Antibody mutations at the surface of ThiS

The antibody Fv discussed here covers a mixed surface on the sulfur carrier protein ThiS from Betaproteobacteria. On one side, strands and loops present a largely apolar patch of alanines, valine, proline and a phenylalanine. Beside it, a short helix presents arginine and glutamine side chains. All structures and binding outcomes here are computed predictions, and none comes from a measurement.

Target sequence: MDISLNGQRVDVDAATLQDLLQQRGYEPGAAIACAINQQFVPRAQWAQRTLNDGDRIDVVSPITGG

Starting Fv: VH: QVQLVQSGAEVKKPGASVKVSCKASGYTFGIYLYNWVRQAPRQGLEWMGMIVPVIDHTRYAQKFKDRVTMTRDTSTSTVYMELSSLRSEDTAVYYCAREEDKLDDELRDYWGQGTLVTVSS VL: DIVMTQTPLSLSVTPGQPASISCRSSESSLESDDHFFPRWYLHKPGQPPQLLIYLDSKRASGVPDRFSGSGSGTDFTLKISRVEAEDVGVYYCMQHGETSHTFGGGTKVEIK

A model of the two together, with the target as the first chain:
């Protein structure tokens, strides 16, 4: 499916937000926050939050520009 | 561990504003969601809104959206809730809370000790 | 905002007997754009609220297995298989979504 990740279009094979984060190399407990389509996704719901074609996903950490 | 320490009790007159602080002890302050919840005498818990500091994301309950502002100060790991145009009905204990998604499969959230705000003439 | 309507308002239970608390949401959890899940809290006087159940049925850290959550759509239930003296307090359901975290009105549980 085609999504936007931090402003860049990517083709991903991930069912949930948690799957995507794991495929992108984020460690469990990584110091990040996530939003989909400008809505914050609670950390408790990452494994349940399904991804849809065209979703705009933002992954943010306290250290910008990293 | 995570600890939330709120500012002390306040007494206000109708029409004034109150700003309650909630200081977090934690390495990764800004990536967690912080809720503000109140309980008036003989009433239940009432959600007022939430803030996610790193993205400055706020959402307010419809009832409070015109009177509440939630802000943060990342340098002091503190979130704030300000309620304006106070009425006697705003007399309540105000709580901040954050959730934490630990590495294990069990989740818990963390609550501050509460701040009593009394609105009286 | 999603409204959570909770019943009963109070419940008096003989020790060792089951208890059941219901919560109804104004939007379906299966269709809501908020992507919400119910949570259940216990609030005892002089203590902060304690999370019991999240993602409709998962027990929070340290919560005994006599507590269980179930339901989908608009109807959600908290069950206590055998009520103990330490279970006294006010129980709240909460809608936990992406845009709001609204509570039900509460259910006071007492031992008779």
């Amino acid at each position: 499916m085609d999504i936007s990740l931090n402003g860049q279009r990517v083709d991903v094979d991930a069912a949930t937000l948690q799957d995507l984060l794991q495929q992108r190399g984020y460690e469990p407990g990584a110091a990040i926050a996530c939003a989909i389509n400008q809505q914050f996704v609670p950390r408790a719901q990452w494994a349940q939050r399904t991804l849809n074609d065209g979703d705009r996903i933002d992954v943010v950490s306290p250290i910008t520009g990293g | 561990q995570v600890q939330l320490v709120q500012s002390g009790a306040e007494v206000k007159k109708p029409g004034a504003s109150v700003k309650v602080s909630c200081k977090a002890s934690g390495y990764t302050f800004g990536i967690y969601l912080y809720n503000w919840v109140r309980q008036a005498p003989r009433q239940g818990l009432e959600w007022m809104g939430m803030i996610v500091p790193v993205i400055d994301h706020t959402r307010y309950a419809q009832k409070f959206k015109d009177r509440v502002t939630m802000t943060r100060d990342t340098s002091t790991s503190t979130v704030y809730m300000e309620l304006s145009s106070l009425r006697s009905e705003d007399t309540a204990v105000y709580y901040c809370a954050r959730e934490e998604d630990k590495l294990d499969d069990e989740l818990r959230d963390y609550w501050g000790q509460g701040t009593l705000v009394t609105v009286s003439s | 905002d999603i409204v959570m309507t909770q019943t009963p308002l109070s419940l008096s239970v003989t020790p060792g007997q089951p208890a059941s608390i219901s919560c109804r949401s104004s939007e379906s959890s299966l269709e809501s754009d908020d992507h919400f899940f119910p949570r259940w809290y216990l609030h005892k006087p002089g203590q902060p609220p304690q999370l019991l159940i999240y993602l409709d049925s998962k027990r929070a850290s340290g919560v005994p297995d006599r507590f269980s959550g179930s339901g989908s759509g608009t109807d959600f239930t908290l069950k206590i298989s055998r009520v103990e003296a330490e279970d006294v307090g006010v129980y709240y359901c909460m809608q936990h979504g992406e845009t709001s975290h609204t509570f039900g009105g509460g259910t006071k549980v007492e031992i008779k």

Binder residues carry H: or L: for the heavy or light chain, while target residues have no prefix. Numbering runs sequentially along each chain and follows no antibody scheme. Each round mutates the incumbent, the best design so far.

In the starting model, CDR-H1 and CDR-H2 cover Ala31, Ile32, Phe40, Val60 and Pro62, while CDR-H3 reaches Pro28, Arg43 and Ala44. The light chain meets Gln39, Pro42, Gln45, Gln48 and Arg49.

Round 1, H:His57Asn, is predicted to be neutral. The CDR-H2 histidine rests against Phe40, whereas asparagine hydrogen-bonds to the Gln38 backbone, as H:Arg59 now also does. Elsewhere, L:His96 loses its backbone hydrogen bond to Gln45. Gains and losses seem to cancel, and the starting design stays.

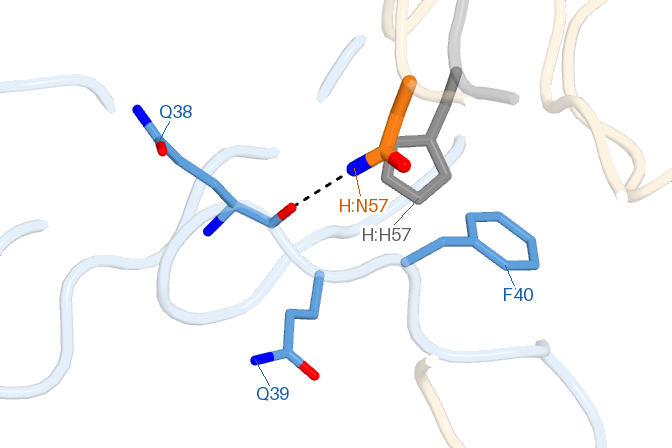
H:His57Asn near Gln38, Gln39 and Phe40, with the old side chain gray, the new one orange and target residues blue. These views use one predicted model apiece and draw its polar contacts as dashes; a bond that most other predictions lack is treated as absent in the text.

In round 2, H:Glu99Trp is predicted to destabilize the complex. This CDR-H3 glutamate only grazes Pro42, Arg43 and Ala44, and the variant cannot be placed reliably. Tryptophan may be too bulky here, and it removes a negative charge near Arg43.

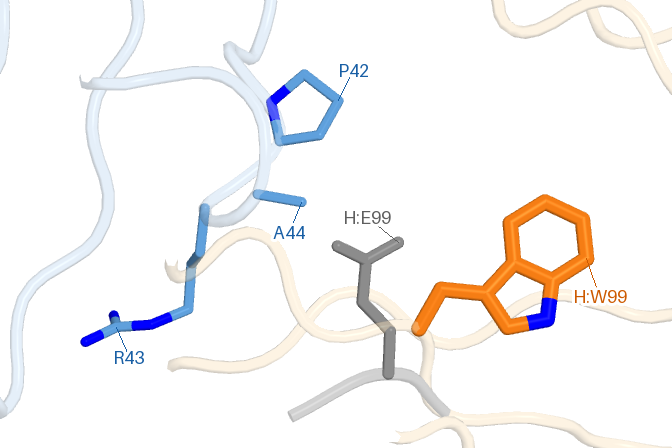
H:Glu99Trp, superimposed on the earlier design's pose, beside Pro42, Arg43 and Ala44.

Round 3 tries H:Glu99Asp + L:Arg39Asp, and predicted binding is weaker, with no dependable pose. The heavy-chain acid keeps its charge but loses reach, while the CDR-L1 arginine at the edge of Ala44 gives way to the opposite charge. Either change could be responsible.

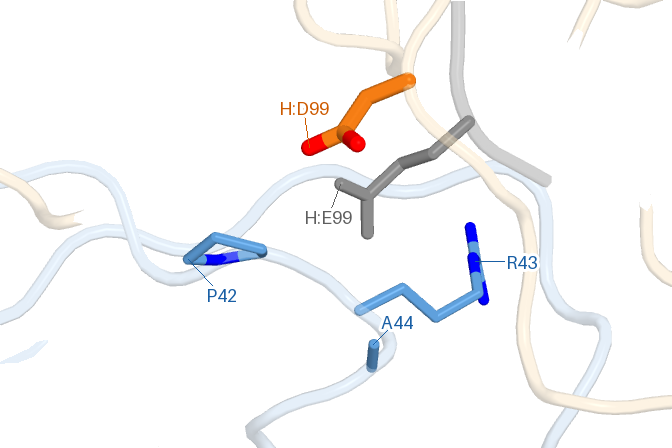
H:Glu99Asp with Pro42, Arg43 and Ala44.

H:Val52Trp, in round 4, leaves predicted binding about the same. In CDR-H2, valine touches Phe40, and the larger indole extends to Ala33 and Ala35 as well. However, H:Ile31 lets go of Ala31 and Ile32, and H:Ile55 of Val60. Despite other new contacts, the ring appears to gain ground at its neighbors' expense, and it is not kept.

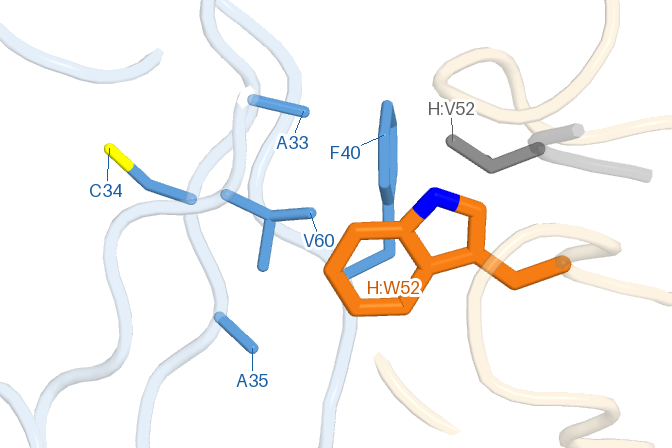
H:Val52Trp with Ala33, Cys34, Ala35, Phe40 and Val60.

Round 5 combines H:Asp101Tyr + L:His35Asp + L:Arg39Tyr + L:Gly97Leu and is predicted to be deleterious. In the incumbent, H:Asp101 lies against Arg43 and L:His35 against Arg49, while the other two skim the stretch from Pro42 to Gln45. Added bulk along the helix could be the problem, but there is no trustworthy pose to check this against.

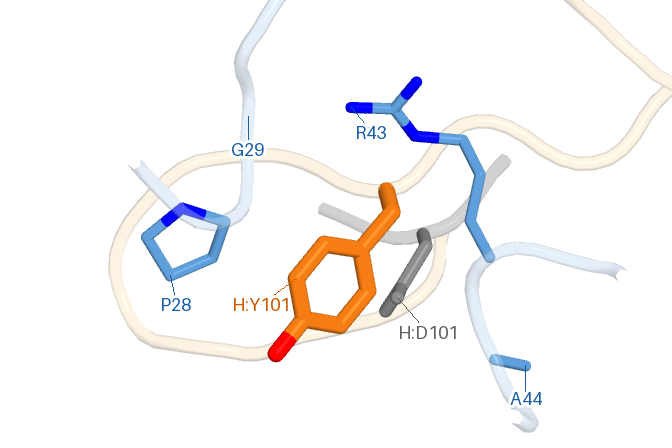
H:Asp101Tyr with Pro28, Gly29, Arg43 and Ala44.

With H:Asp56Asn + H:Leu103Ile + L:His35Pro + L:His96Tyr in round 6, predicted binding hardly moves. Position H:56 has no lasting target contact in either form. H:103 loses Pro28, L:35 loses Arg49, and L:96 keeps Pro42 but drops its hydrogen bonds to Gln45. H:Ile31 gains Ala33, though that scarcely explains why the losses are tolerated. The starting design remains the incumbent.

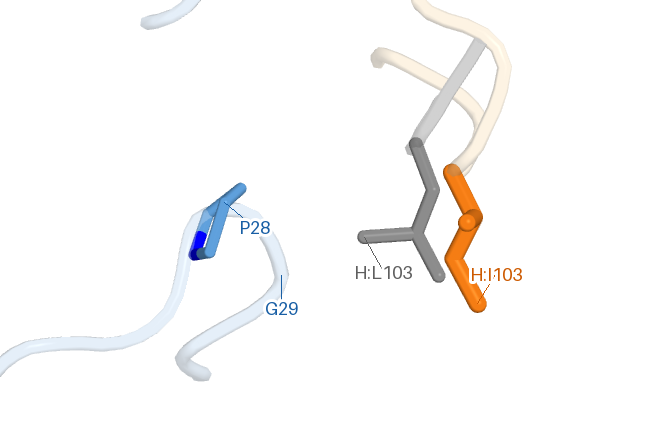
H:Leu103Ile near Pro28 and Gly29.

The round 7 variant, L:Phe37Ile, is predicted to bind worse. The CDR-L1 phenylalanine lies against Gln45 and Gln48. No reliable pose emerges for isoleucine, which plausibly cannot replace the broad, flat face that a ring offers these glutamines.

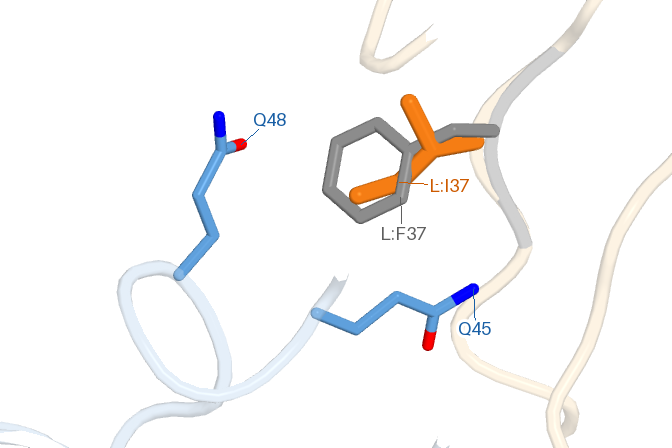
L:Phe37Ile beside Gln45 and Gln48.

Round 8 pairs H:Val52Trp + H:Ile55Trp, and the modelled interface deteriorates. The original residues cover Phe40 and Val60 respectively, and the variant's placement is uncertain. Since H:Val52Trp alone is tolerated, two nearby indoles may crowd each other, although this round does not test H:Ile55Trp separately.

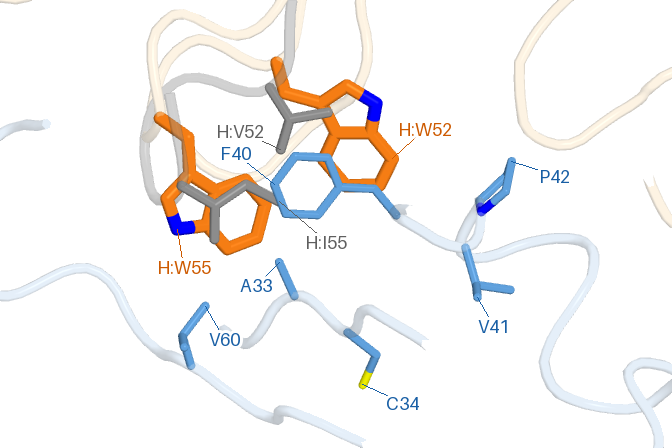
H:Val52Trp + H:Ile55Trp with Ala33, Cys34, Phe40 and Val60.

In round 9, H:Asp101Glu is predicted to make little difference and is not retained. Aspartate sits against Arg43, while the longer glutamate only brushes it. Close packing here may be dispensable when the charge is preserved.

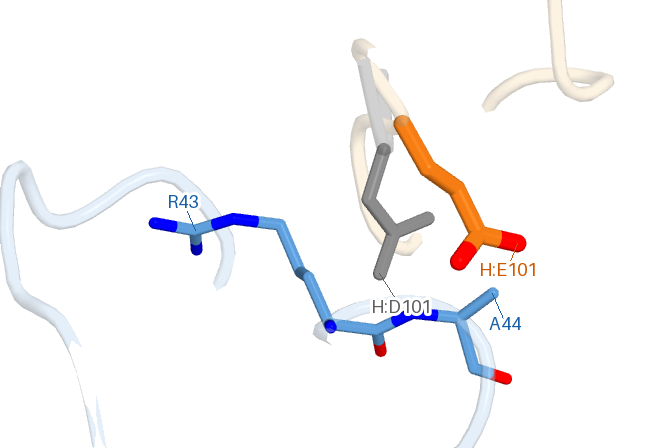
H:Asp101Glu beside Arg43 and Ala44.

Round 10 introduces H:Ile31Leu + L:His96Tyr, which is predicted to stabilize the complex and becomes the incumbent. The CDR-H1 leucine keeps Ala31, Ile32 and Pro62 and adds Ala33. The CDR-L3 tyrosine retains the Pro42 contact and the backbone hydrogen bond to Gln45, but loses histidine's other bond to that glutamine. L:His35 also gains a hydrogen bond to Arg49. Better apolar fit is a reasonable inference, but the two mutations cannot be separated here.

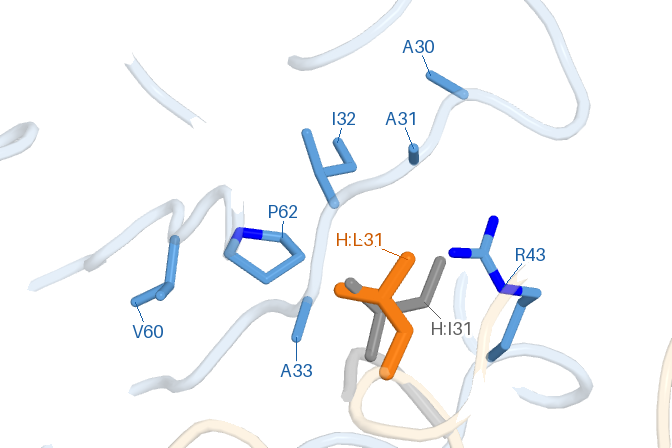
H:Ile31Leu with Ala31, Ile32, Ala33 and Pro62.

L:Arg39Tyr, in round 11, is predicted to be neutral. Arginine is only marginally in touch with Ala44 and Gln45, whereas tyrosine hydrogen-bonds to Gln45. That bond may merely repay the cost of displacing water, and the arginine stays.

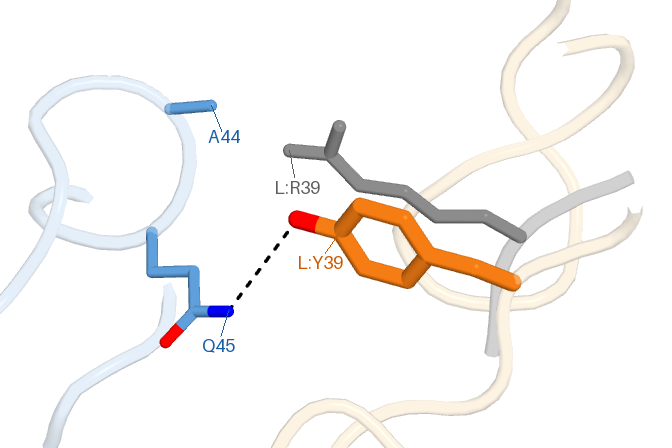
L:Arg39Tyr next to Ala44 and Gln45.

Round 12 makes L:Thr99Val, and predicted binding is stronger, so valine is carried forward. Both side chains contact Gln39 from CDR-L3, but the neighboring L:Glu98 now also leans on Gln39 and Val41. Replacing a hydroxyl with a methyl keeps the branched shape and may help the loop settle against the target.

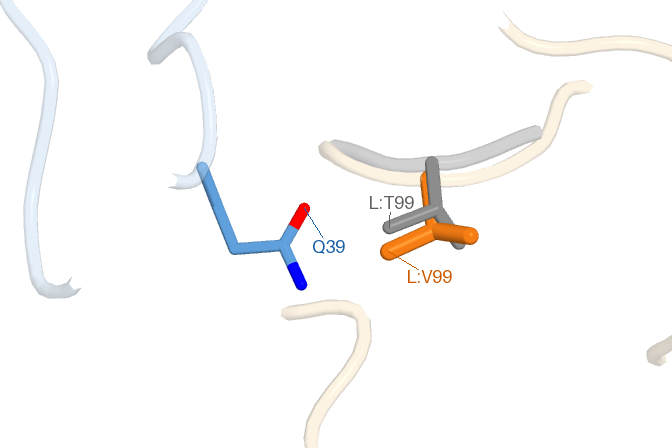
L:Thr99Val beside Gln39.

With H:Leu31Ile in round 13, the modelled interface improves. In this comparison both isomers touch Ala31, Ile32 and Pro62, so the contacts do not explain the gain. The new incumbent has its original isoleucine back, alongside L:Tyr96 and L:Val99.

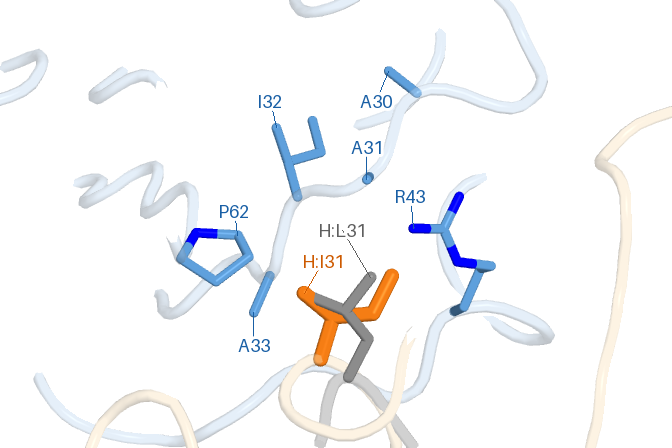
H:Leu31Ile with Ala31, Ile32, Ala33 and Pro62.

Round 14 tests H:Leu103Ile alone, and predicted binding is essentially unchanged. The CDR-H3 leucine reaches Pro28 and Trp46, while isoleucine holds no steady contact, suggesting that this packing contributes little. The incumbent keeps leucine.

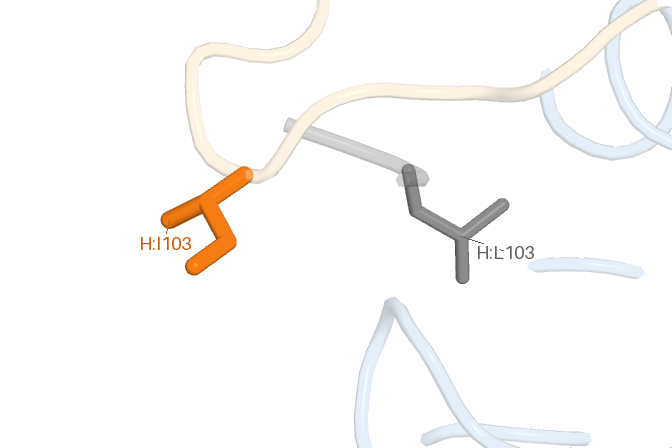
H:Leu103Ile, with the old binder superimposed on the new pose.

Round 15 brings H:His57Tyr + L:Asp33His + L:Leu55Ser + L:Tyr96Asn, and the variant is predicted to bind far worse. H:Tyr57 engages Gln39 and Phe40 more fully than histidine does, and L:33 keeps its backbone hydrogen bond to Gln39. But L:55, in CDR-L2, trades packing against Gln45 and Gln48 for a hydrogen bond to Gln48, and L:96 trades Pro42 for a backbone bond to Gln45. L:Glu98 also loses Phe40 and Val41. The small polar residues probably fail to replace the lost packing, though no single mutation can be blamed.

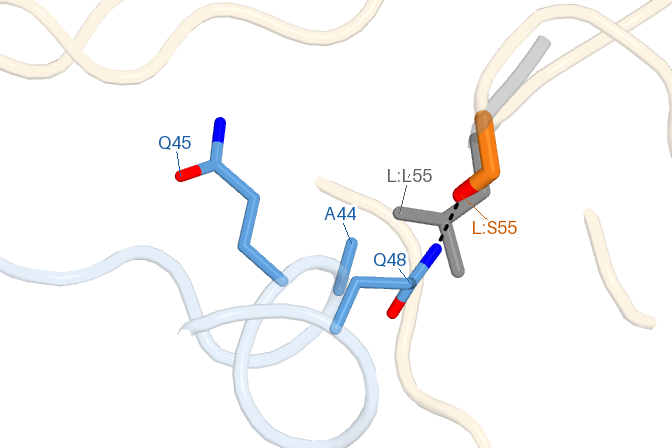
L:Leu55Ser with Ala44, Gln45 and Gln48.

Round 16 brings H:Ile31Val + H:Ile55Trp + L:Tyr54Val + L:Glu98Met, a set that is predicted to be beneficial and is kept. Where H:Ile55 touches only Val60, tryptophan also spans Ala33, Cys34, Ala35 and Phe40, this time with a small valine at H:52. H:Val31 adds Ala33 to the contacts of isoleucine, and the framework position L:54 gives up Ala44. L:Met98 loses glutamate's Arg49 salt bridge and Phe40 contact, but lies along Gln39, Val41 and Pro42 with a backbone hydrogen bond to Gln39. L:His35 releases Arg49 too, and H:Arg59 gains a hydrogen bond to Gln39 as L:Asp33 loses one. Broader apolar burial may outweigh the polar losses, but the credit belongs to the set.

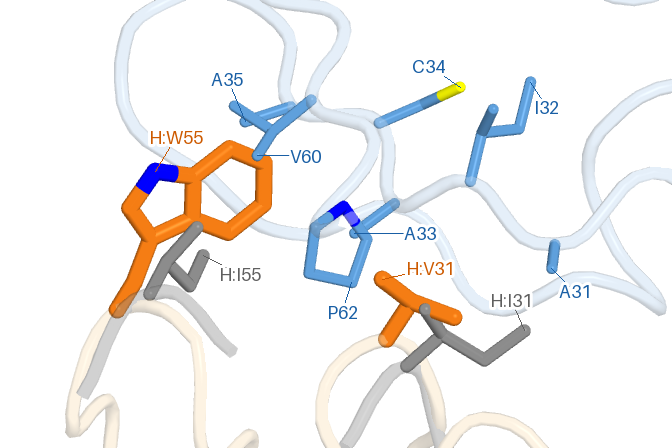
H:Ile31Val + H:Ile55Trp with Ala31 through Ala35, Val60 and Pro62.

The round 16 design is the best overall and is predicted to bind far better than the start. It differs from the start by H:Ile31Val + H:Ile55Trp + L:Tyr54Val + L:His96Tyr + L:Glu98Met + L:Thr99Val, and its interface is modelled with confidence.

Final Fv: VH: QVQLVQSGAEVKKPGASVKVSCKASGYTFGVYLYNWVRQAPRQGLEWMGMIVPVWDHTRYAQKFKDRVTMTRDTSTSTVYMELSSLRSEDTAVYYCAREEDKLDDELRDYWGQGTLVTVSS VL: DIVMTQTPLSLSVTPGQPASISCRSSESSLESDDHFFPRWYLHKPGQPPQLLIVLDSKRASGVPDRFSGSGSGTDFTLKISRVEAEDVGVYYCMQYGMVSHTFGGGTKVEIK

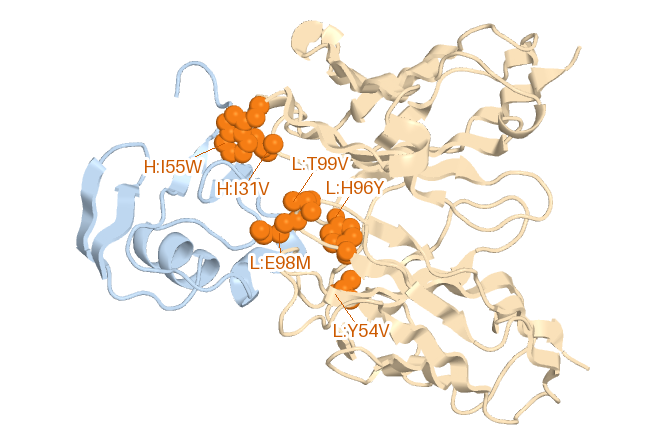
The final complex, with ThiS pale blue, the Fv pale orange and side chains that differ from the start as orange spheres.

On the apolar side of ThiS, the predictions favor broad hydrophobic cover. That means a beta-branched residue at H:31 against Ala31, Ile32 and Pro62, and aliphatic residues at H:33 and H:52 against Phe40. In the best combination, an indole at H:55 also stretches from Ala33 to Val60. Along Gln39 to Pro42, they favor valine at L:99 and, with the support of combined mutations only, tyrosine at L:96 and methionine at L:98.

At the helix, the predictions favor an aromatic ring at L:37 against Gln45 and Gln48, and glutamate at H:99, which forms a salt bridge with Arg43 in the final model. Contacts with Arg49 appear expendable, and extra hydrogen bonds alone bring no evident gain. The models argue against tryptophan at H:99, tryptophans at both H:52 and H:55, and combinations that exchange the packing at L:55 and L:96 for small polar side chains.